# Editing a minibinder against GreA

The starting design was a 64-residue minibinder with four helices, set against transcription elongation factor GreA from the Microgenomates group.

Starting design: MRRRRARLWERLARTLKHFKSNLEADREFVRSLSPEELEVAAEVYEFFLGPRARRYFEELIRER

Target: MSDQYNLSQEGYDKLIKELDELKNDKRPQAVQRLATARSMGDLSENSEYTAAKDDLGLIDSRIMEIEQIAQNAHIVEHHAGESTVQIGNKVLVKSDDSEELYHIVGEFEADITAGKISESSPIGKALLGAKVGTTVSVTIPAGTVTYKVVKID

This is the structural model for those sequences.
Amino acid sequence: MSDQYNLSQEGYDKLIKELDELKNDKRPQAVQRLATARSMGDLSENSEYTAAKDDLGLIDSRIMEIEQIAQNAHIVEHHAGESTVQIGNKVLVKSDDSEELYHIVGEFEADITAGKISESSPIGKALLGAKVGTTVSVTIPAGTVTYKVVKID
Amino acid sequence: MRRRRARLWERLARTLKHFKSNLEADREFVRSLSPEELEVAAEVYEFFLGPRARRYFEELIRER
């Protein structure tokens, strides 16, 4: 069986906080919503019941996923002064007309809106091992995406 | 043309970088896209977040 998930300490702490919120706040609310919708009687045509059931299912699935990650977590710390991109680094890259700061994280921490890209994604794989000043290219069906590594933090 | 698809990629990537994701928002996003846009959005999901995220997005497509 796969016996570890690589996480930063910050990533692990955020997952534990999310788990607590799901168990103690979100799930009780979803259960109450489902119970209220069920009490209205016409379950076959009740869109609120369907939405409530779906929400509870997603909450339960996320709880199970976080518990599995936490049970198998391997905390990985990055060290300042690295000469190549490694997991946990924040990498400033330059594309055609913009600069972007990407944080290379484990796949369960990935969040594009926070700039966290997965180590297992095409962009993450291409950046891992790269040095400052080099250019990495990723081929996708739409063409080629190219990034210059400007800075590693 | 490949240029058109690349520009679609860029627009969808920009959208997803600013998108507050939750299940209902993700479902609404899927419903707003054409078949070509759905294919490109799946590629964007995988590009940044990996194959698990792509499978999640593809499951939402099948649900619509």

All structures and outcomes here were computed, so each verdict reflects a predicted interface and not a measured affinity.

Binder helix 3 laid Phe47 against target Ile123, Val138, Ile140, Val145 and Tyr147, and Phe48 against target Tyr102, Ile112, Ile117 and Ile123. Backbone hydrogen bonds tied this pair to target Ser118, Ser121 and Ile123, while binder Leu49 covered target Ala110, Asp111 and Ile112.

From helix 1, binder Arg5 and Trp9 met the target loop around Ala142, and binder Lys17 formed a salt bridge with target Glu100. Binder Glu43 rested on target Pro141, and binder Arg52, in helix 4, lay against target Glu107 and Phe108. Every edit below was made in the binder, and each mutant was built on and compared with the best design so far.

## Arg5Phe, Trp9Ile, Arg27Tyr and Glu46Tyr

This mutant was predicted to be harmful and was dropped. The new Tyr27 reached target Asp54 and Leu58, and the new Tyr46 met target Pro122, but binder positions 5 and 9 let go of the target's Ala142 region. The binder shifted, and its Lys17 lost target Glu100, Tyr102 and Ile112. The losses along helix 1 probably outweighed what the tyrosines added.

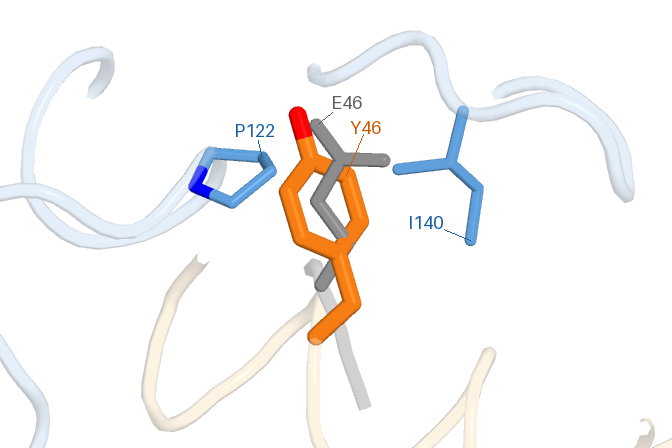
Glu46Tyr near target Pro122 and Ile140, with the old side chain gray, the new one orange and target residues blue. The close-ups each come from a single predicted structure, whose polar contacts are dashed; the text counts only contacts that most of the models share.

## Ala6Met

Ala6Met was predicted to be helpful, and the mutant became the best design so far. Alanine in this helix 1 position had only grazed target Ala142, whereas methionine lay across target Ile140, Ala142 and Gly143. Its long, flexible side chain probably buried nonpolar loop surface that a methyl group could not reach.

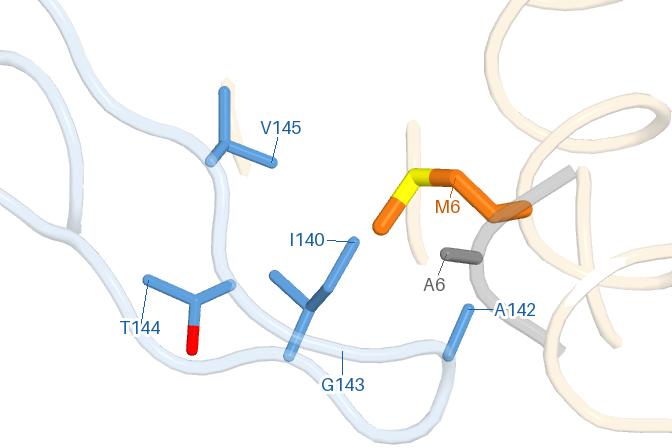
Ala6Met beside target Ile140, Ala142, Gly143, Thr144 and Val145.

## Trp9Phe

The prediction for Trp9Phe was harmless, with no real gain, so tryptophan stayed. The smaller ring kept target Ile140 but gave up target Val145, which binder Met6 picked up. That handover within helix 1 may have left the patch about as well covered as before.

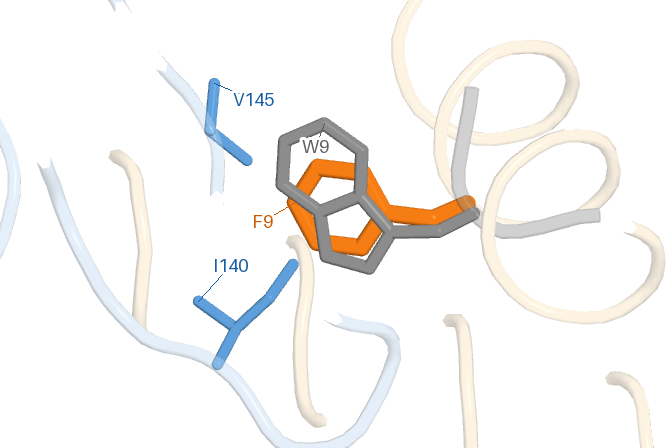
Trp9Phe with target Ile140 and Val145.

## Glu28Ala

This edit was predicted to be harmless and was not carried forward. Neither glutamate nor alanine at this helix 2 position made lasting contact with the target, so there was apparently little to lose.

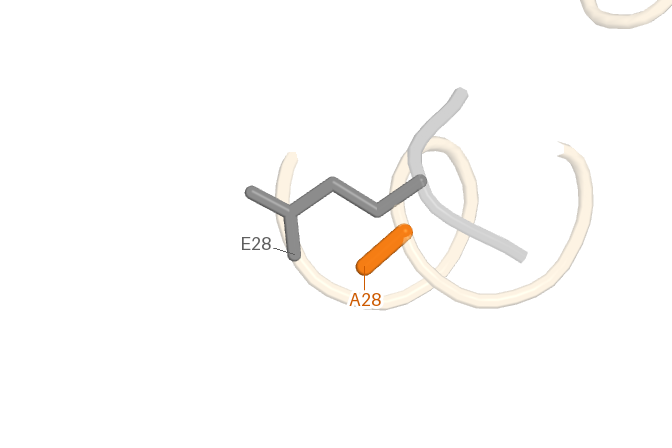
Glu28Ala, with no target residue near enough to draw.

## Arg2Val, Met6Ser, Leu49His and Leu60Gly

Together these edits were predicted to be very harmful, and they were discarded. The binder could no longer be placed reliably, leaving no new contacts to read. Its Arg2 and Leu60 had been marginal, but Met6 and Leu49 had each covered a target loop. Polar replacements may have spoiled that packing, and glycine may have destabilized helix 4, though no single cause was isolated.

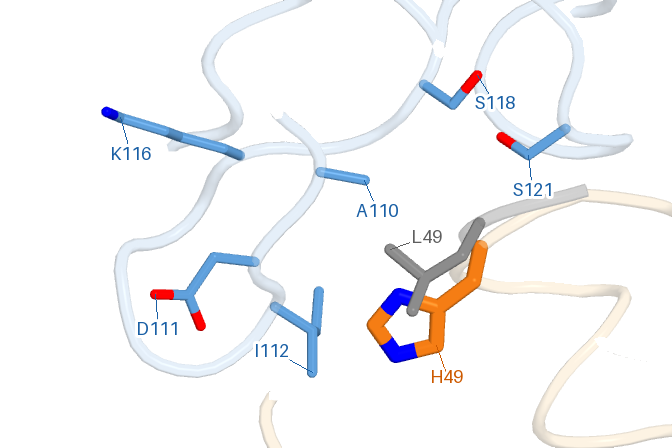
Leu49His with target Ala110, Asp111, Ile112 and nearby residues.

## Glu10Lys

Reversing this charge was predicted to be harmless, and the best design so far stood. Binder Glu10 had sat near the like charge of target Asp96, and lysine turned that pairing into a salt bridge. The contacts did not explain the lack of gain, although exposed salt bridges often add little because water competes for both partners.

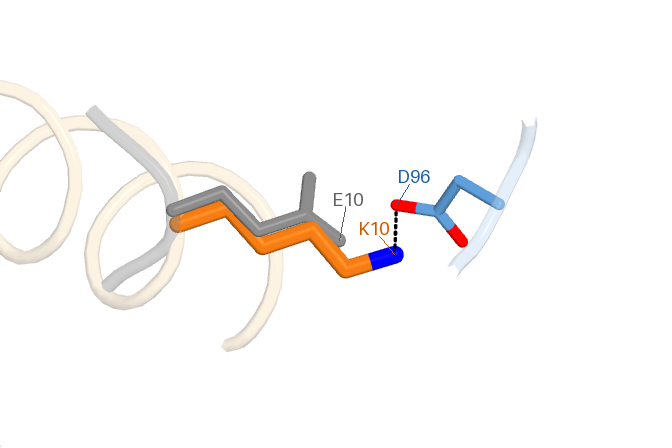
Glu10Lys and target Asp96.

## Pro51Glu

Pro51Glu made no appreciable difference to the prediction and was left behind. The proline, in binder helix 4, had only brushed target Ser120, and glutamate found no stable partner. So light a contact seemed dispensable.

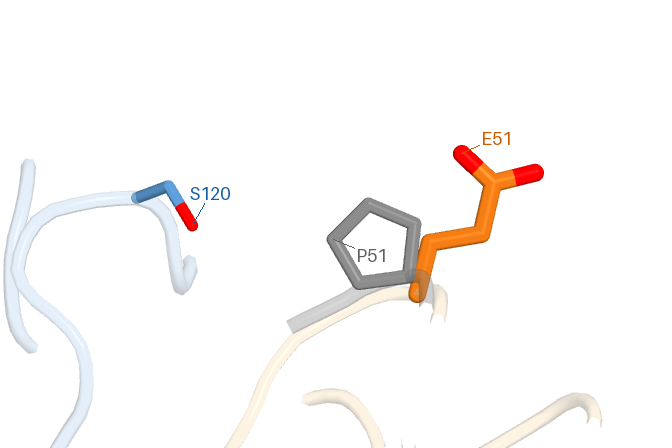
Pro51Glu near target Ser120.

## Arg2Glu, Arg5Lys, Lys17Arg and Leu23Ala

The combination was predicted to be harmful and was not kept. Binder Lys17 had bridged to target Glu100, hydrogen-bonded to Tyr102 and leaned on Ile112, while arginine merely skimmed target Ile112 and Thr113. Binder positions 2 and 5 met target Ala142 as before, and the new Ala23 settled against target Asp55. Lys17Arg was thus the likeliest cause, perhaps because the broader charged group fitted poorly, but it was not tested alone.

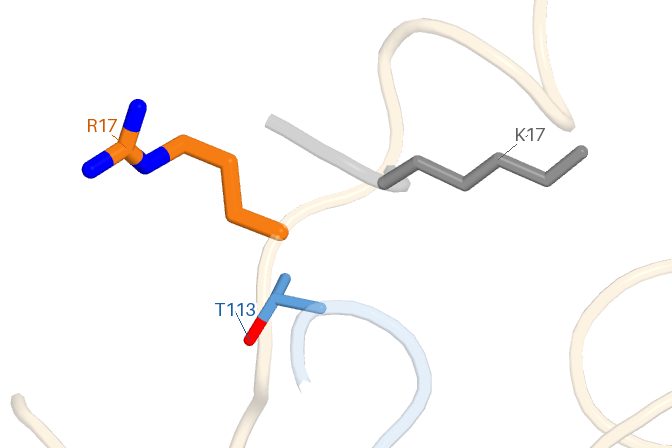
Lys17Arg near target Thr113, with the old binder laid onto the new pose.

## Arg52Ala

Shortening Arg52 to alanine was predicted to be harmless, though it offered no reason to switch. Salt bridges to target Glu65 and Glu107 disappeared, as did packing against target Phe108. Alanine still touched Glu107 and made a backbone hydrogen bond to it, which may have compensated.

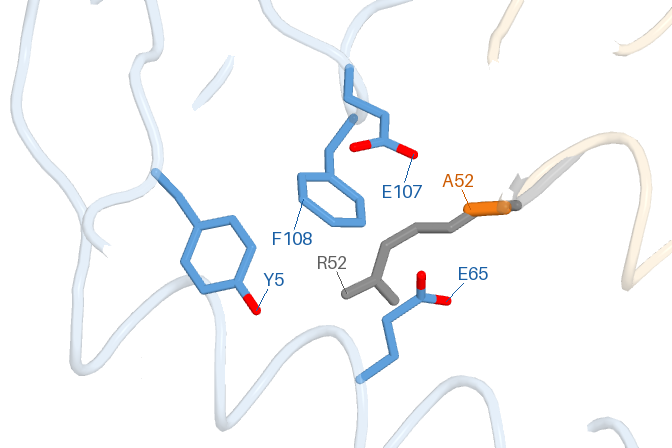
Arg52Ala with target Tyr5, Glu65, Glu107 and Phe108.

## Trp9Met

Methionine at position 9 was predicted to be very harmful and was rejected. Tryptophan had rested on target Ile140 and Val145, but the mutant had no dependable placement at all. Since phenylalanine had been tolerated, the position seemed to need a flat, rigid ring, with hydrophobicity alone falling short.

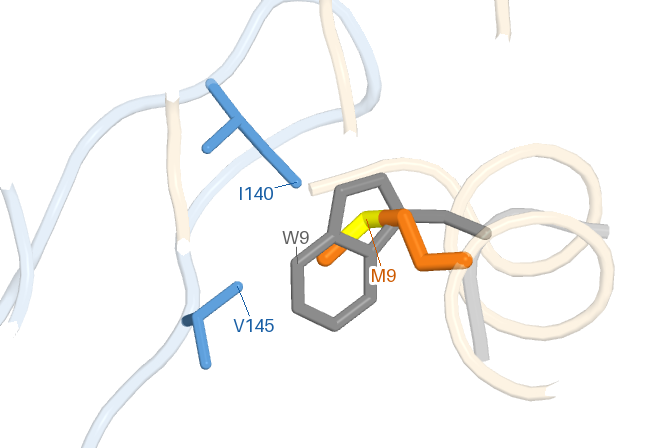
Trp9Met beside target Ile140 and Val145, with the mutant laid onto the earlier design's pose.

## Phe47Ala

Phe47Ala was predicted to be harmful, so phenylalanine was retained. Alanine preserved the backbone hydrogen bonds to target Ser121 and Ile123 and still touched Ile123, but it lost target Val138, Ile140, Val145 and Tyr147. Binder Met6 and Trp9 gained contacts nearby, apparently too little to replace a ring in this hydrophobic pocket.

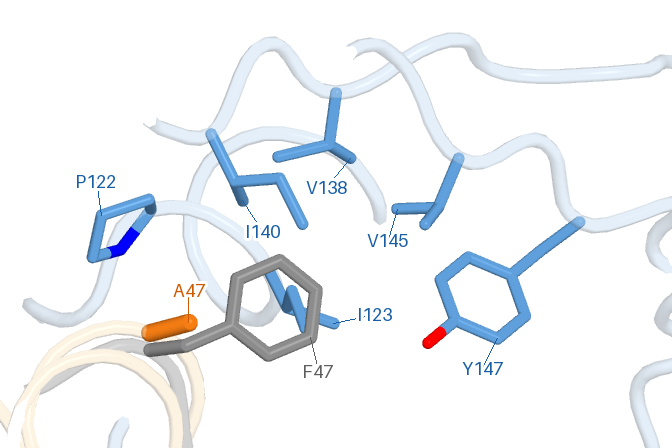
Phe47Ala among target Pro122, Ile123, Val138, Ile140, Val145 and Tyr147.

## Met6Val, Leu49Phe and Glu59Gln

This mutant was predicted to be very harmful and went no further. Binder Val6 reached only target Ala142, losing Ile140 and Gly143. The new Phe49 kept leucine's partners, and the new Gln59 gained target Leu58. Along binder helix 1, Arg5 lost target Ala142, Trp9 lost target Val145, and Lys17 lost its hydrogen bond to target Tyr102. Either the short, branched valine or the bulkier phenylalanine could have unseated that helix.

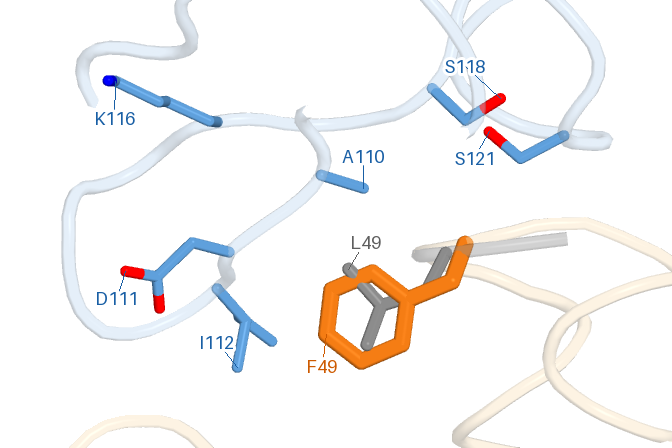
Leu49Phe with target Ala110, Asp111, Ile112 and nearby residues.

## Trp9Phe, Leu16Ile and Phe19Leu

These edits were predicted to be helpful, and all three were carried forward. Binder Phe9 again held target Ile140 while binder Met6 took over target Val145. The new Ile16 and Leu19 stayed at the fringe near target Thr113, which gained a hydrogen bond from binder Ser21. Because Trp9Phe alone had been neutral, the benefit probably involved one or both of the other edits, perhaps through a small repositioning of the loop after helix 1.

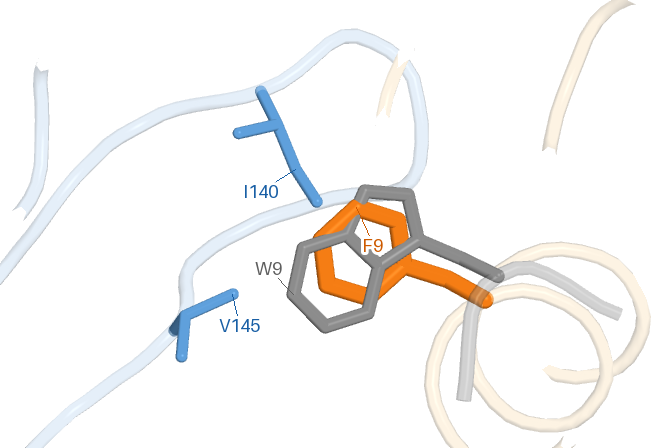
Trp9Phe in this mutant, beside target Ile140 and Val145.

## Leu12Ile, Leu19Arg, Ala25Glu and Asp26Glu

The set was predicted to be harmless but no better, and it was not adopted. Binder position 19 still just brushed target Thr113, and the other three had no persistent target contact. The hydrogen bond from binder Ser21 to target Thr113 vanished without evident cost, which argued against that bond alone explaining the previous gain.

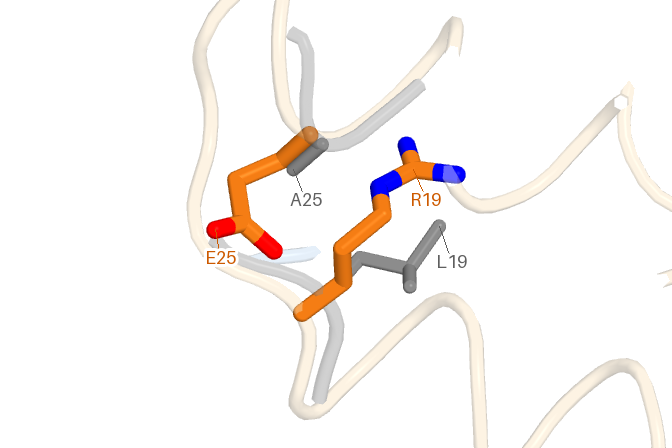
Leu19Arg and Ala25Glu, with no target residue within drawing range.

## Arg5Ile, Phe48Gln, Leu49Lys and Arg52Gln

A very harmful effect was predicted for this mutant, which was set aside. No trustworthy bound arrangement emerged. Binder Phe48 had nestled among target Tyr102, Ile112, Ile117 and Ile123, with binder Leu49 alongside on target Ala110 and Ile112. Burying glutamine and lysine there would be costly, which plausibly explained the result, although the edits at positions 5 and 52 also replaced contacting residues.

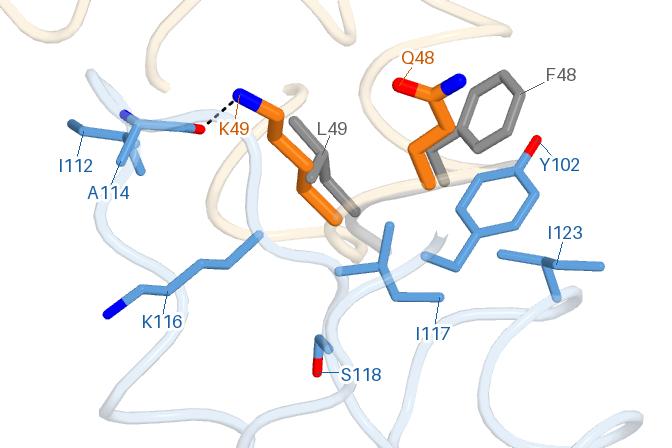
Phe48Gln and Leu49Lys with target Tyr102, Ile112, Ile117, Ile123 and their neighbors.

## Glu10Lys, Asp26Lys, Glu59Arg and Glu63Arg

These four charge reversals were predicted to be helpful, giving a new best design so far. Binder Lys10 paired with target Asp96, binder Arg63 with target Asp54, and the unedited binder Arg27 with target Asp55. The new Arg59 grazed target Leu58, Lys26 found no partner, and binder Ser21 lost its bond to target Thr113. Glu10Lys alone had changed little, so a better charge match to the target's acidic helix was a likely contributor.

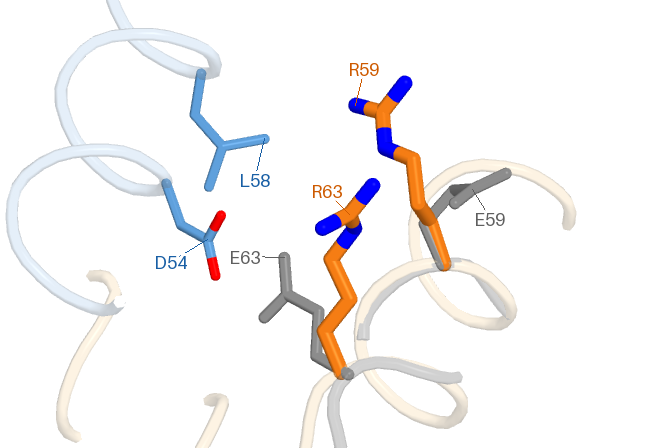
Glu63Arg and Glu59Arg near target Asp54 and Leu58, with the old binder laid onto the new pose.

## Arg5Ile, Met6Tyr, Glu46Leu and Leu49Asn

This group was predicted to be harmful and was dropped. Where binder Met6 had fitted against target Ile140, Ala142, Gly143 and Val145, tyrosine made only glancing contacts. The new Asn49 kept target Ala110 but lost Ile112, while binder positions 5 and 46 kept their contacts. Looser nonpolar packing on both target loops may have contributed.

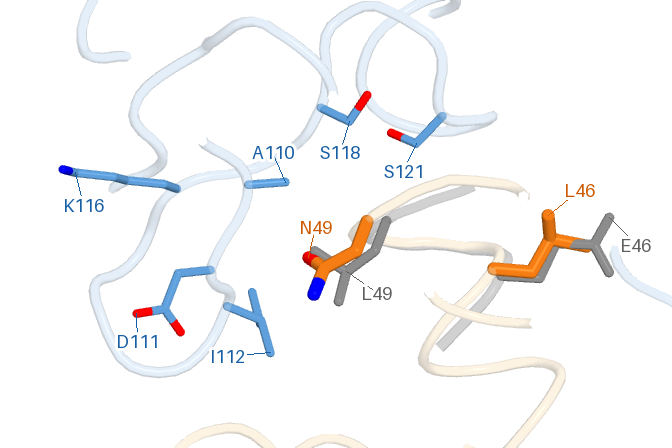
Leu49Asn and Glu46Leu with target Ala110, Asp111, Ile112, Ser121 and nearby residues.

## Glu46Leu

On its own, Glu46Leu was predicted to be harmful, and glutamate remained. Both side chains only skirted target Ser121 and Pro122, so local contacts offered no explanation. Elsewhere the binder gained packing on target Ile112 and Ser120, but its Arg27, Arg52 and Arg63 lost salt bridges to target Asp55, Glu65 and Asp54, respectively. The binder may have eased away from the acidic helix.

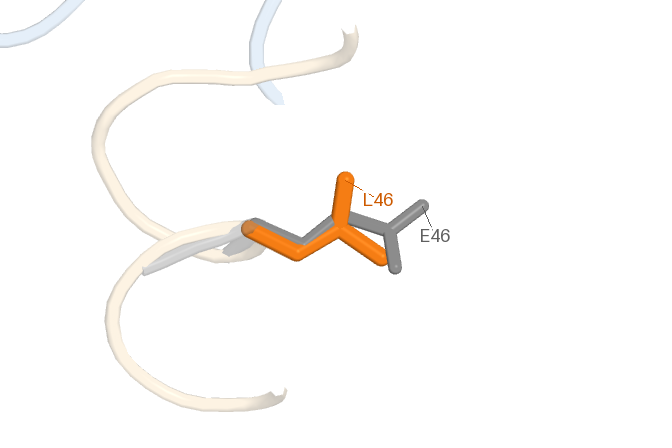
Glu46Leu, with no target residue close enough to show.

## Met1Ser, Asn22Ser, Pro35Asp and Ile61Val

The mutant was predicted to be helpful, and all four edits were kept. None of these binder positions held a stable target contact before or after, so the contacts did not account for the gain. An effect on the binder's own fold was possible.

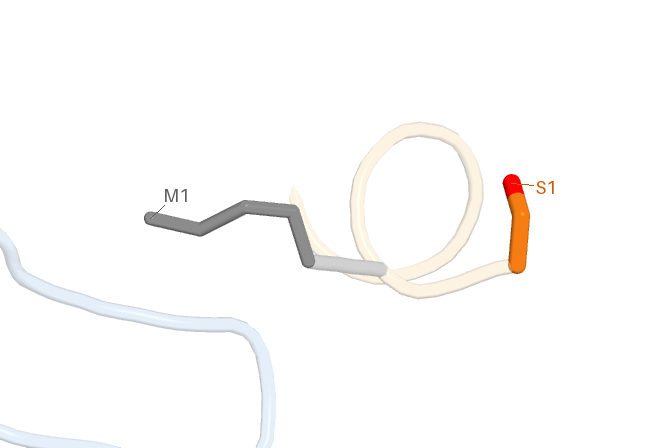
Met1Ser, with the old binder laid onto the new pose and no target residue near enough to draw.

## The resulting design

That mutant was the best overall, with a confidently predicted interface that was rated far above the starting one. It carried Met1Ser, Ala6Met, Trp9Phe, Glu10Lys, Leu16Ile, Phe19Leu, Asn22Ser, Asp26Lys, Pro35Asp, Glu59Arg, Ile61Val and Glu63Arg.

Final design: SRRRRMRLFKRLARTIKHLKSSLEAKREFVRSLSDEELEVAAEVYEFFLGPRARRYFERLVRRR

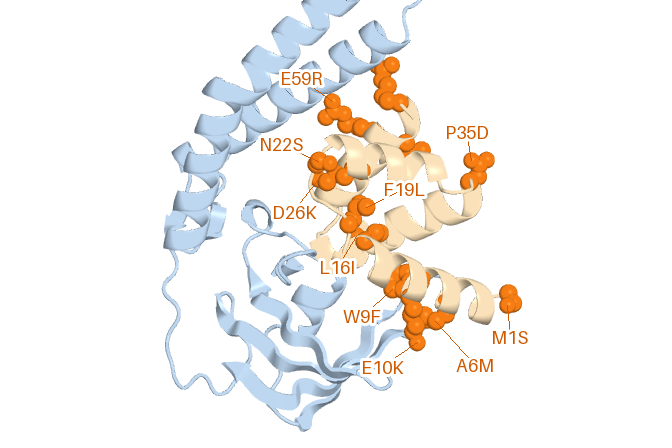
The final complex, with the target pale blue, the binder pale orange and side chains that differ from the start as orange spheres.

## What GreA wants from a binder

The predictions favored a hydrophobic center on binder helix 3, held by backbone hydrogen bonds: Phe47 in the pocket between target Ile123 and Tyr147, Phe48 against target Tyr102 and Ile117, and Leu49 on target Ile112. Of these three, only Phe47 was tested alone. On helix 1 they favored a flexible methionine at position 6 and an aromatic ring at position 9, both over target Ile140, with Lys17 facing target Glu100. At the rim they favored positive side chains toward target Asp54, Asp55 and Asp96 as a group, although adding or removing salt bridges at position 10 or 52 alone mattered little.

They disfavored trimming binder Phe47 to alanine, replacing the ring at position 9 with methionine, and putting leucine at position 46. On the less direct evidence of combined edits, they also disfavored polar residues at positions 48 and 49, serine, valine or tyrosine at position 6, and arginine at position 17.